# Side-chain swaps in a minibinder for a HicB family antitoxin

The target is a type II toxin-antitoxin system HicB family antitoxin from Bacteroidales: MKKKVKAIISKSDTGFVIMMEGFDWAMSYGDTLEEAKADFENFPQEYIEMSKEAGKEIPPELNNGELEFEYVYDLSGFFKQFPFISATALAKRLGINEGLMRRYKSGCAPVGEMQKKKILDGVHAIGKELLSVQF

The starting design is a 94-residue minibinder: SQASRALKGWLDAVKEAAGDGAEELKEEIRRLERFLGELQELDAQGGLDPEEEAAVDEETLNRITLMQQFVIKNNYDVFLKTARTFQKAVVALN

In silico complex, binder last:
Amino acid sequence: MKKKVKAIISKSDTGFVIMMEGFDWAMSYGDTLEEAKADFENFPQEYIEMSKEAGKEIPPELNNGELEFEYVYDLSGFFKQFPFISATALAKRLGINEGLMRRYKSGCAPVGEMQKKKILDGVHAIGKELLSVQF
Amino acid sequence: SQASRALKGWLDAVKEAAGDGAEELKEEIRRLERFLGELQELDAQGGLDPEEEAAVDEETLNRITLMQQFVIKNNYDVFLKTARTFQKAVVALN
Repeated sequence: MKKKVKAIISKSDTGFVIMMEGFDWAMSYGDTLEEAKADFENFPQEYIEMSKEAGKEIPPELNNGELEFEYVYDLSGFFKQFPFISATALAKRLGINEGLMRRYKSGCAPVGEMQKKKILDGVHAIGKELLSVQF
Repeated sequence: SQASRALKGWLDAVKEAAGDGAEELKEEIRRLERFLGELQELDAQGGLDPEEEAAVDEETLNRITLMQQFVIKNNYDVFLKTARTFQKAVVALN
């Protein structure tokens, strides 16, 4: 039975980073998102093999490599990926306190599930508006 | 100790990969070198019980992890050259 796990995407200076929610040591990189995902999906088997070679217990979080990844951006990574989006401006647009949004951007405050949904829905709505733009 | 050996092995790889050219990593490397020195002094003194040793291992793993997260975001070349040694350190301490 495959375990569903979130894989958190962020933008680095030179490409894409993916990290596993719940397993802080999973780190993968790629010049493109597709490459980063491919590298990331190899991590569980590589870690398991290394654990076996070292005589260490295999972390249960890896579910013996039987994982299904849900790829999502974190909020700090989101703002790094889209630097043209101001946290203050987005907060005003969405009706979220501007100071709180800045703390979300810096990683200083937790983001509740309702707030995540509100932000995601707002970002999606903006995307639809952008697609409708005509010159 | 396991902590000092894991940190030294990985940090040596980071330093070799960074060379003279990775200015963004230099201060973090210096901080970790000071911490390694502290671990080596603890090794020489002895006397830590198993609970204290586990706490040191956990702190060491946390510091290594945070630095590698910084490396992957700021210097792709250093990350690629140190990724396997990082995994070895994590397996040893985790």

The site is a largely hydrophobic patch. The target's strands supply V17, M19, M27, S28 and Y29, a helix supplies Y47 and M50, and loops add W25 and K56. The binder's third helix lies across target W25 and the strands, while its fourth runs from target Y29 toward Y47, M50 and K56. Every structure and outcome here is computed, not measured.

Each design makes one or two swaps in the working design, the best binder so far, and is compared with it.

Design 1. What happens with K to F at position 73 and K to R at position 88? Prediction: The pair boosts binding greatly. In the third helix, K73 only grazes target M19, whereas F73 rests against target S10, V17 and M19. Position 88, in the fourth helix, meets target M50 either way. An aromatic ring covering greasy strand residues is the likelier explanation, though the two swaps are not tested apart. Both enter the working design.

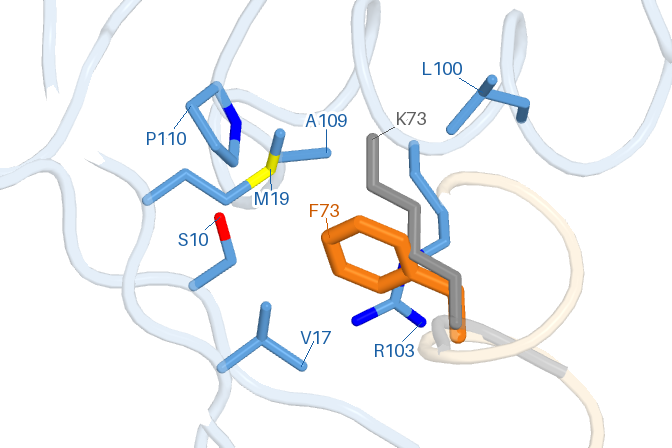
K to F at position 73 near target S10, V17 and M19, with the old binder overlaid on the new pose, the old side chain gray, the new one orange and target residues blue. Only one of the repeated predictions is pictured each time, with dashes for its possible hydrogen bonds; the discussion ignores those that don't recur across predictions.

Design 2. Does N to D at position 62 make a difference? Prediction: The swap is harmless, leaving binding about level. Neither side chain keeps a steady hold on the target from this spot in the third helix, which may be why the added negative charge matters so little. The working design keeps N62.

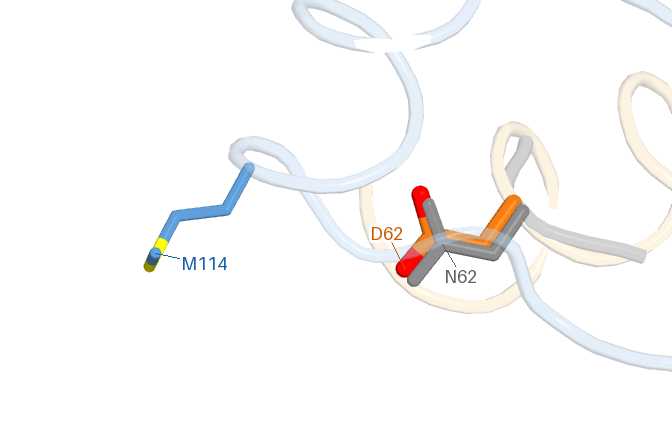
N to D at position 62, shown with target M114.

Design 3. How about F to L at position 70 with F to H at position 86? Prediction: This design comes out far behind. F86, in the fourth helix, normally sits against target W25 and M27, while F70 has no lasting target contact. The variant cannot be placed reliably on the target. A more polar histidine may suit that hydrophobic pair poorly, but either swap could contribute, and neither is kept.

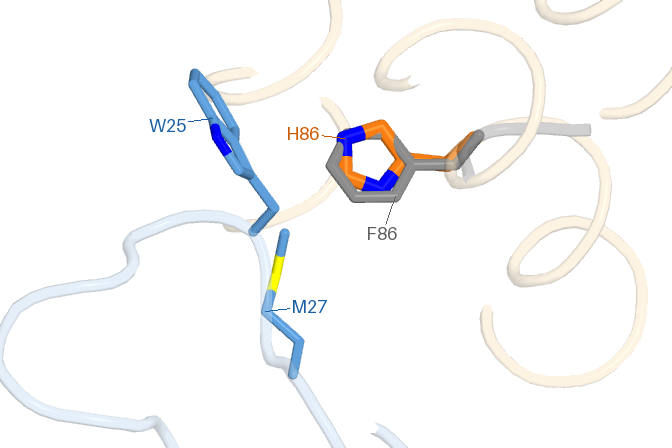
F to H at position 86, beside target W25 and M27.

Design 4. What does Y to F at position 76 do? Prediction: It diminishes binding sharply. Both rings lean on target Y29 from the start of the fourth helix, and the only chemical difference is a hydroxyl group. The contacts do not explain so large a loss. Y76 stays.

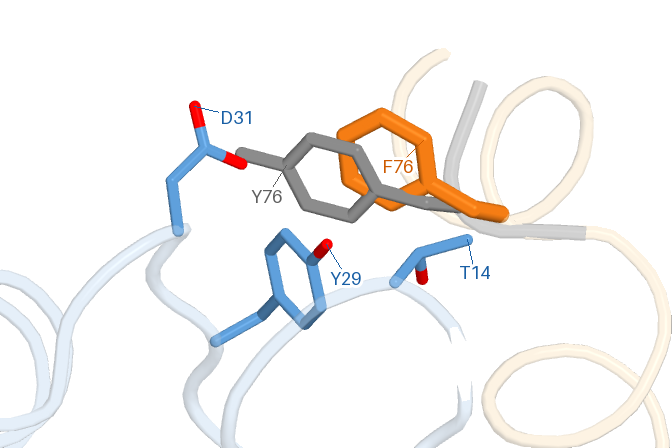
Y to F at position 76, with target T14, Y29 and D31.

Design 5. And L to N at position 66 with Y to I at position 76? Prediction: Together they are very harmful. In the working design, L66 has no steady target partner and Y76 touches target Y29, but the variant has no dependable pose to compare. Changing the shape at 76 could matter, as could putting asparagine, a weak helix former, at 66. Both swaps are dropped.

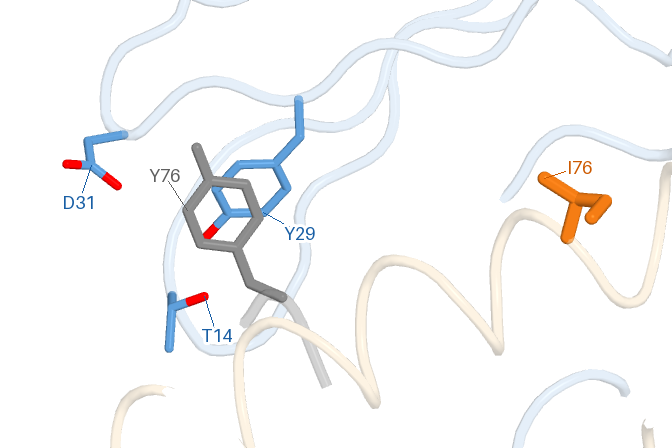
Y to I at position 76, overlaid on the earlier pose near target T14, Y29 and D31.

Design 6. What follows from F to A at position 70? Prediction: Binding is diminished. Neither residue makes a persistent target contact here, so the interface offers no direct explanation. The large ring may help support the binder's own structure, and it remains in the working design.

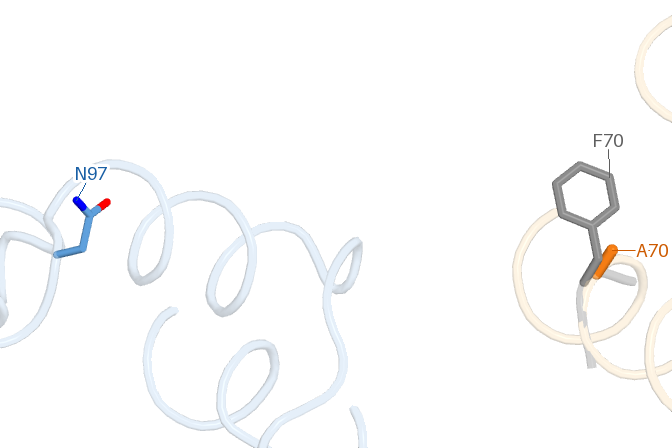
F to A at position 70, shown with target N97.

Design 7. How does I to V at position 72 fare? Prediction: It comes out ahead. From the third helix, I72 reaches target V17, M27, S28 and Y29, while V72 touches only V17. Valine is still hydrophobic but one carbon smaller, and may let the helix settle more comfortably against the strands. Touching more residues need not mean fitting better. V72 is carried forward.

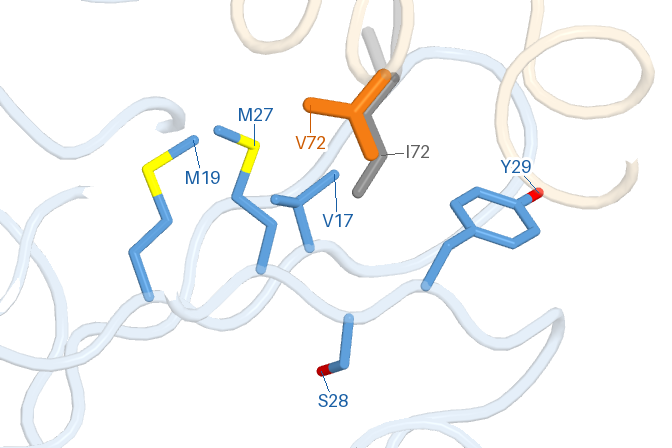
I to V at position 72, facing target V17, M27, S28 and Y29.

Design 8. What about Y to S at position 76 plus Q to Y at position 87? Prediction: The combination greatly diminishes binding. In the working design, Y76 lies against target T14 and Y29, and Q87, further along the fourth helix, against target F43 and M50. No trustworthy pose emerges after the swaps. Serine may cover too little surface, or tyrosine may crowd its new neighbors. Neither is retained.

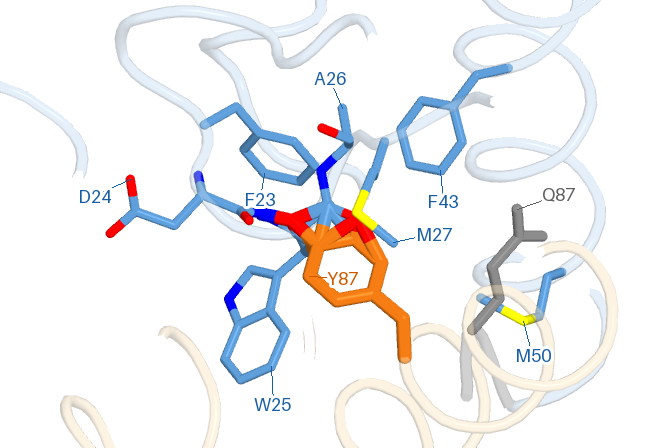
Q to Y at position 87, among target W25, M27, F43 and M50.

Design 9. Where does F to L at position 73 land? Prediction: Behind the working design. Leucine keeps the contact with target V17, picks up target A109 and forms a backbone hydrogen bond with target R103, but gives up target S10 and M19. The broad, flat ring seems to cover the strands better than a branched side chain, and F73 stays.

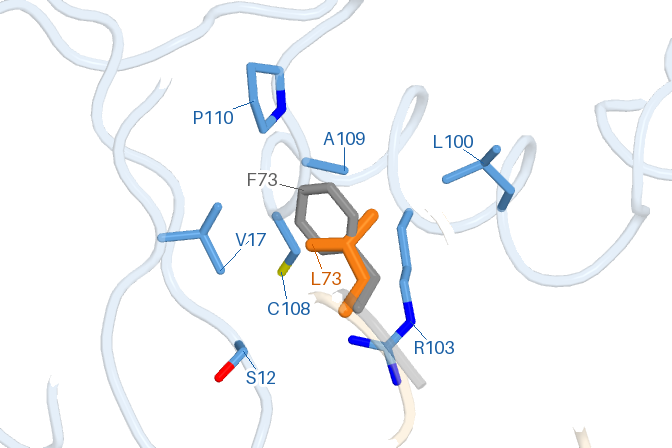
F to L at position 73, near target V17, R103 and A109.

Design 10. What comes of N to Y at position 74 and V to Y at position 90? Prediction: The pair is strongly harmful. N74 has no regular target contact, but V90, late in the fourth helix, nestles against target W25 and Y47. Tyrosine may be too bulky beside those two rings, although with two swaps and no reliable pose the cause is uncertain. The working design is unchanged.

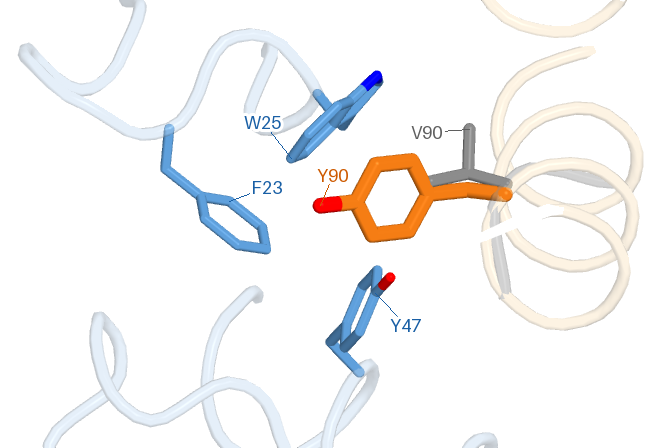
V to Y at position 90, overlaid on the earlier pose beside target F23, W25 and Y47.

Design 11. What is the effect of V to N at position 72? Prediction: Binding diminishes steeply. Valine's contact is with target V17, and with asparagine the binder finds no convincing placement. The two side chains are similar in size, which points to polarity: an amide is costly to bury against a hydrophobic surface without hydrogen-bond partners. V72 remains.

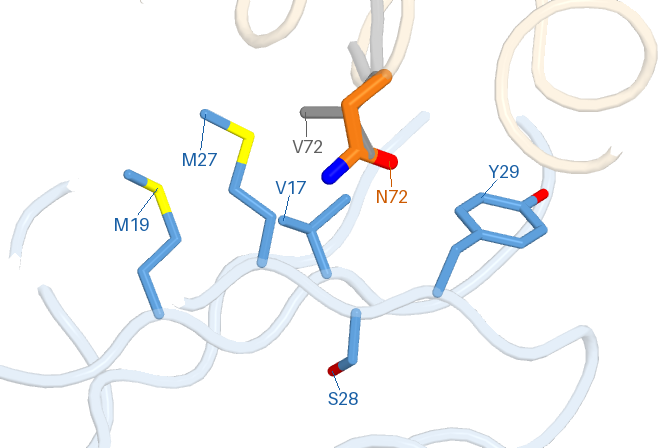
V to N at position 72, facing target V17, M19 and M27.

Design 12. How do N to Y at position 74 and F to Y at position 79 work together? Prediction: They come out far behind. Y74 brushes target G99, L100 and R103, where N74 has no steady contact. In the fourth helix, F79 lies on target M27, S28 and Y29, while Y79 loses S28 and adds a hydrogen bond to the M27 backbone. That bond may not repay the cost of burying a hydroxyl, or Y74 may be responsible. Neither swap is kept.

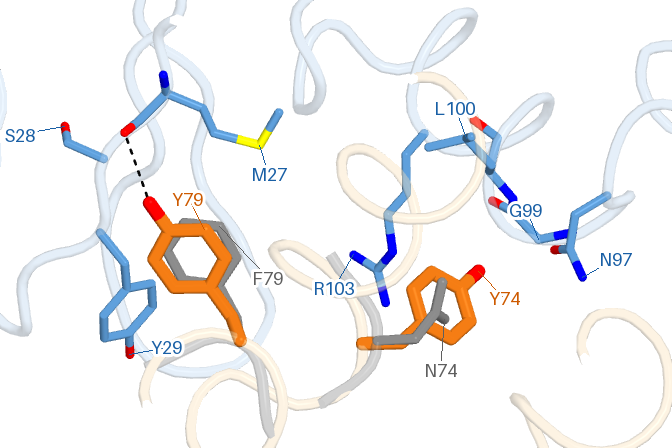
F to Y at position 79 and N to Y at position 74, with target M27, Y29, G99, L100 and R103.

Design 13. What if Q to D at position 68 accompanies N to D at position 74? Prediction: The effect is very harmful. Q68 rests on target M27 from the third helix, N74 has no fixed partner, and the variant's position on the target is unresolved. Aspartate is short, charged and unfavorable within helices, so it could spoil the methionine contact or unsettle the helix at either site. Both swaps are set aside.

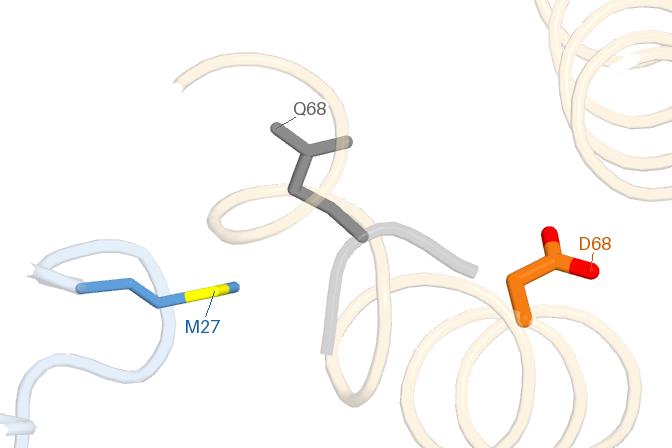
Q to D at position 68, overlaid on the earlier pose next to target M27.

Design 14. Does F to N at position 73 change things? Prediction: It diminishes binding. Where phenylalanine covers target S10, V17 and M19, the small polar amide only skims V17 and M19. Taken with the leucine result, this suggests that the spot rewards a large hydrophobic ring. F73 stays again.

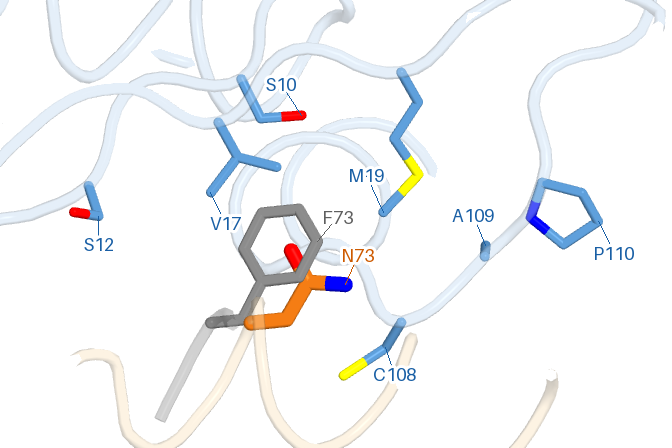
F to N at position 73, near target S10, V17 and M19.

Design 15. What do N to S at position 74 and Y to P at position 76 bring? Prediction: The pair is helpful. Position 74 has no steady target contact before or after, and P76 keeps tyrosine's contact with target Y29 while losing target T14. The contacts alone do not explain the gain. Proline often fits at the start of a helix, so it may stabilize the turn into the fourth helix, and serine could help there too. Both join the working design.

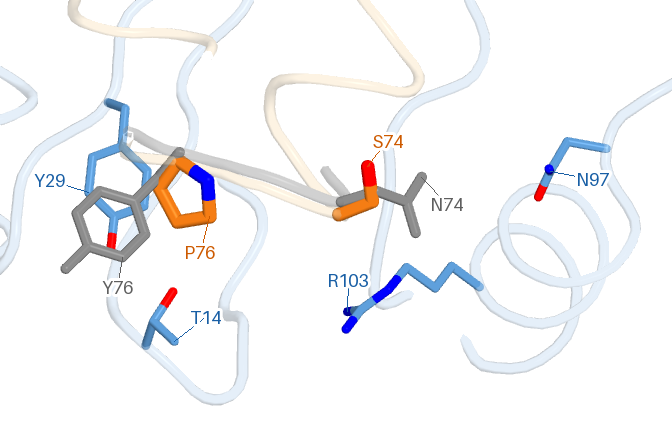
Y to P at position 76 and N to S at position 74, with target T14, Y29, N97 and R103.

Design 16. How does F to L at position 79 compare? Prediction: It comes out behind. F79 spreads across target M27, S28 and Y29, whereas leucine only just reaches M27 and Y29. Binder V72 gains a contact with target M27, apparently too little to replace the flat ring. The working design keeps F79.

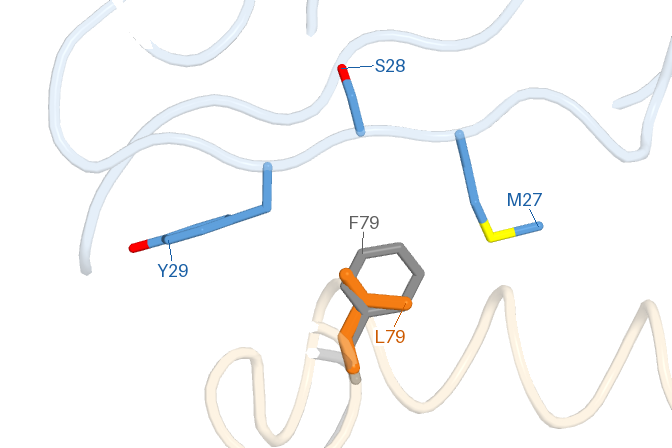
F to L at position 79, over target M27, S28 and Y29.

Design 17. What happens with Q to S at position 69? Prediction: Binding is essentially unchanged. Glutamine touches target M19 and M27 from the third helix, and the shorter serine keeps only M27. Reaching M19 from this position therefore seems dispensable. The working design retains Q69.

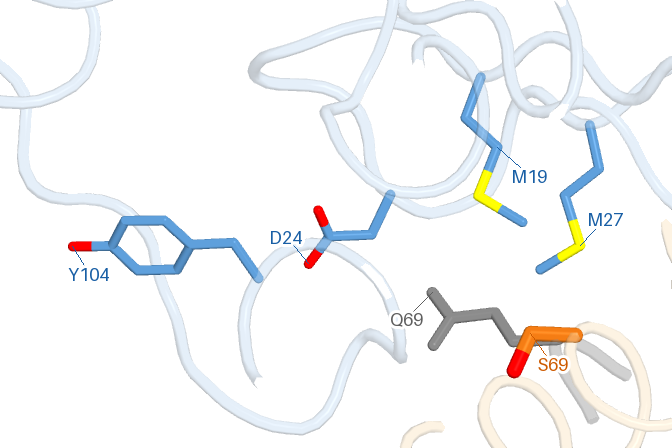
Q to S at position 69, beside target M19 and M27.

Design 18. And P to V at position 76 with V to Y at position 91? Prediction: This design falls far behind. P76 normally meets target Y29, and V91, near the end of the fourth helix, is tucked among target Y47, M50, S51 and K56. The variant yields no credible pose. Tyrosine may overfill that niche, and losing proline may alter the turn. Neither swap goes forward.

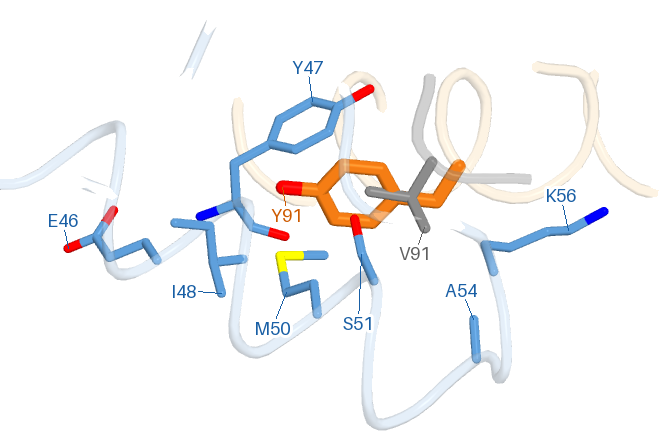
V to Y at position 91, among target Y47, M50, S51 and K56.

Design 19. What results from V to R at position 72 and A to Y at position 92? Prediction: Binding is greatly diminished. R72 extends beyond target V17 to M19 and M27, while Y92 keeps the backbone hydrogen bond to target K56 and adds a contact with target A54. Meanwhile, binder Q69 loses target M19 and binder F73 loses target S10. A long, charged arginine may be displacing its neighbors on the hydrophobic strands, though tyrosine's share is unknown. Both swaps are dropped.

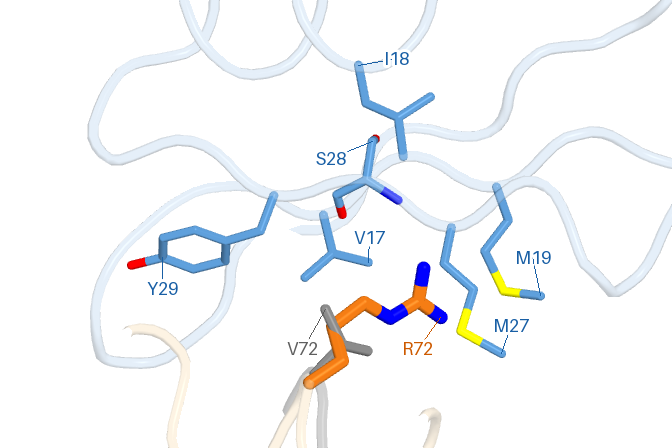
V to R at position 72, facing target V17, M19 and M27.

The best of the series is design 15, which comes out far ahead of the start in the prediction. It carries I to V at position 72, K to F at position 73, N to S at position 74, Y to P at position 76 and K to R at position 88, and its interface is modelled with confidence.

Its sequence is: SQASRALKGWLDAVKEAAGDGAEELKEEIRRLERFLGELQELDAQGGLDPEEEAAVDEETLNRITLMQQFVVFSNPDVFLKTARTFQRAVVALN

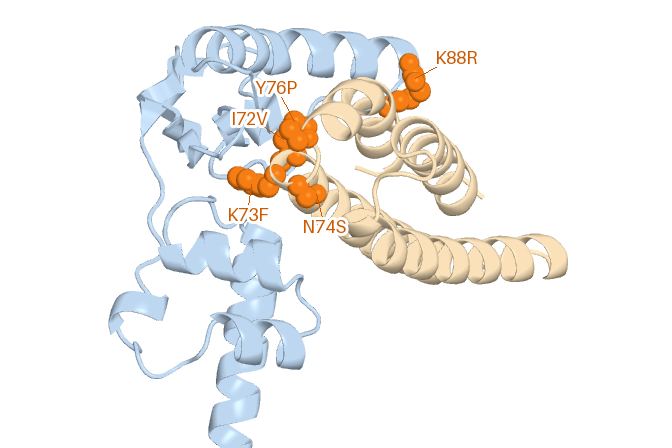
The whole final complex, with the target pale blue, the binder pale orange and side chains that differ from the start as orange spheres.

So what does this target want? The predictions favor closely fitted hydrophobic side chains over its strands. Phenylalanine at binder position 73 covers target S10, V17 and M19, and in the final model also reaches target R103, A109 and P110. Another at 79 covers target M27, S28 and Y29. Leucine falls short at both. Position 72 does best small and nonpolar, with valine ahead of isoleucine and far ahead of asparagine. Around the turn between the helices, serine at 74 and proline at 76 are favored as a pair.

Elsewhere, the predictions support keeping binder Q68 on target M27, F86 on target W25 and M27, Q87 on target F43 and M50, and compact valines at 90 and 91 beside target Y47. This evidence is less direct, since each is changed only alongside another swap. Positions 62 and 69 tolerate the replacements tried.

The modelled results argue against polar or charged side chains at 72 and 73 and, more tentatively, against aspartate at 68, histidine at 86 and tyrosine at 87, 90 or 91. They also warn against trimming F70 to alanine, even though its only target contact in the final model is N97.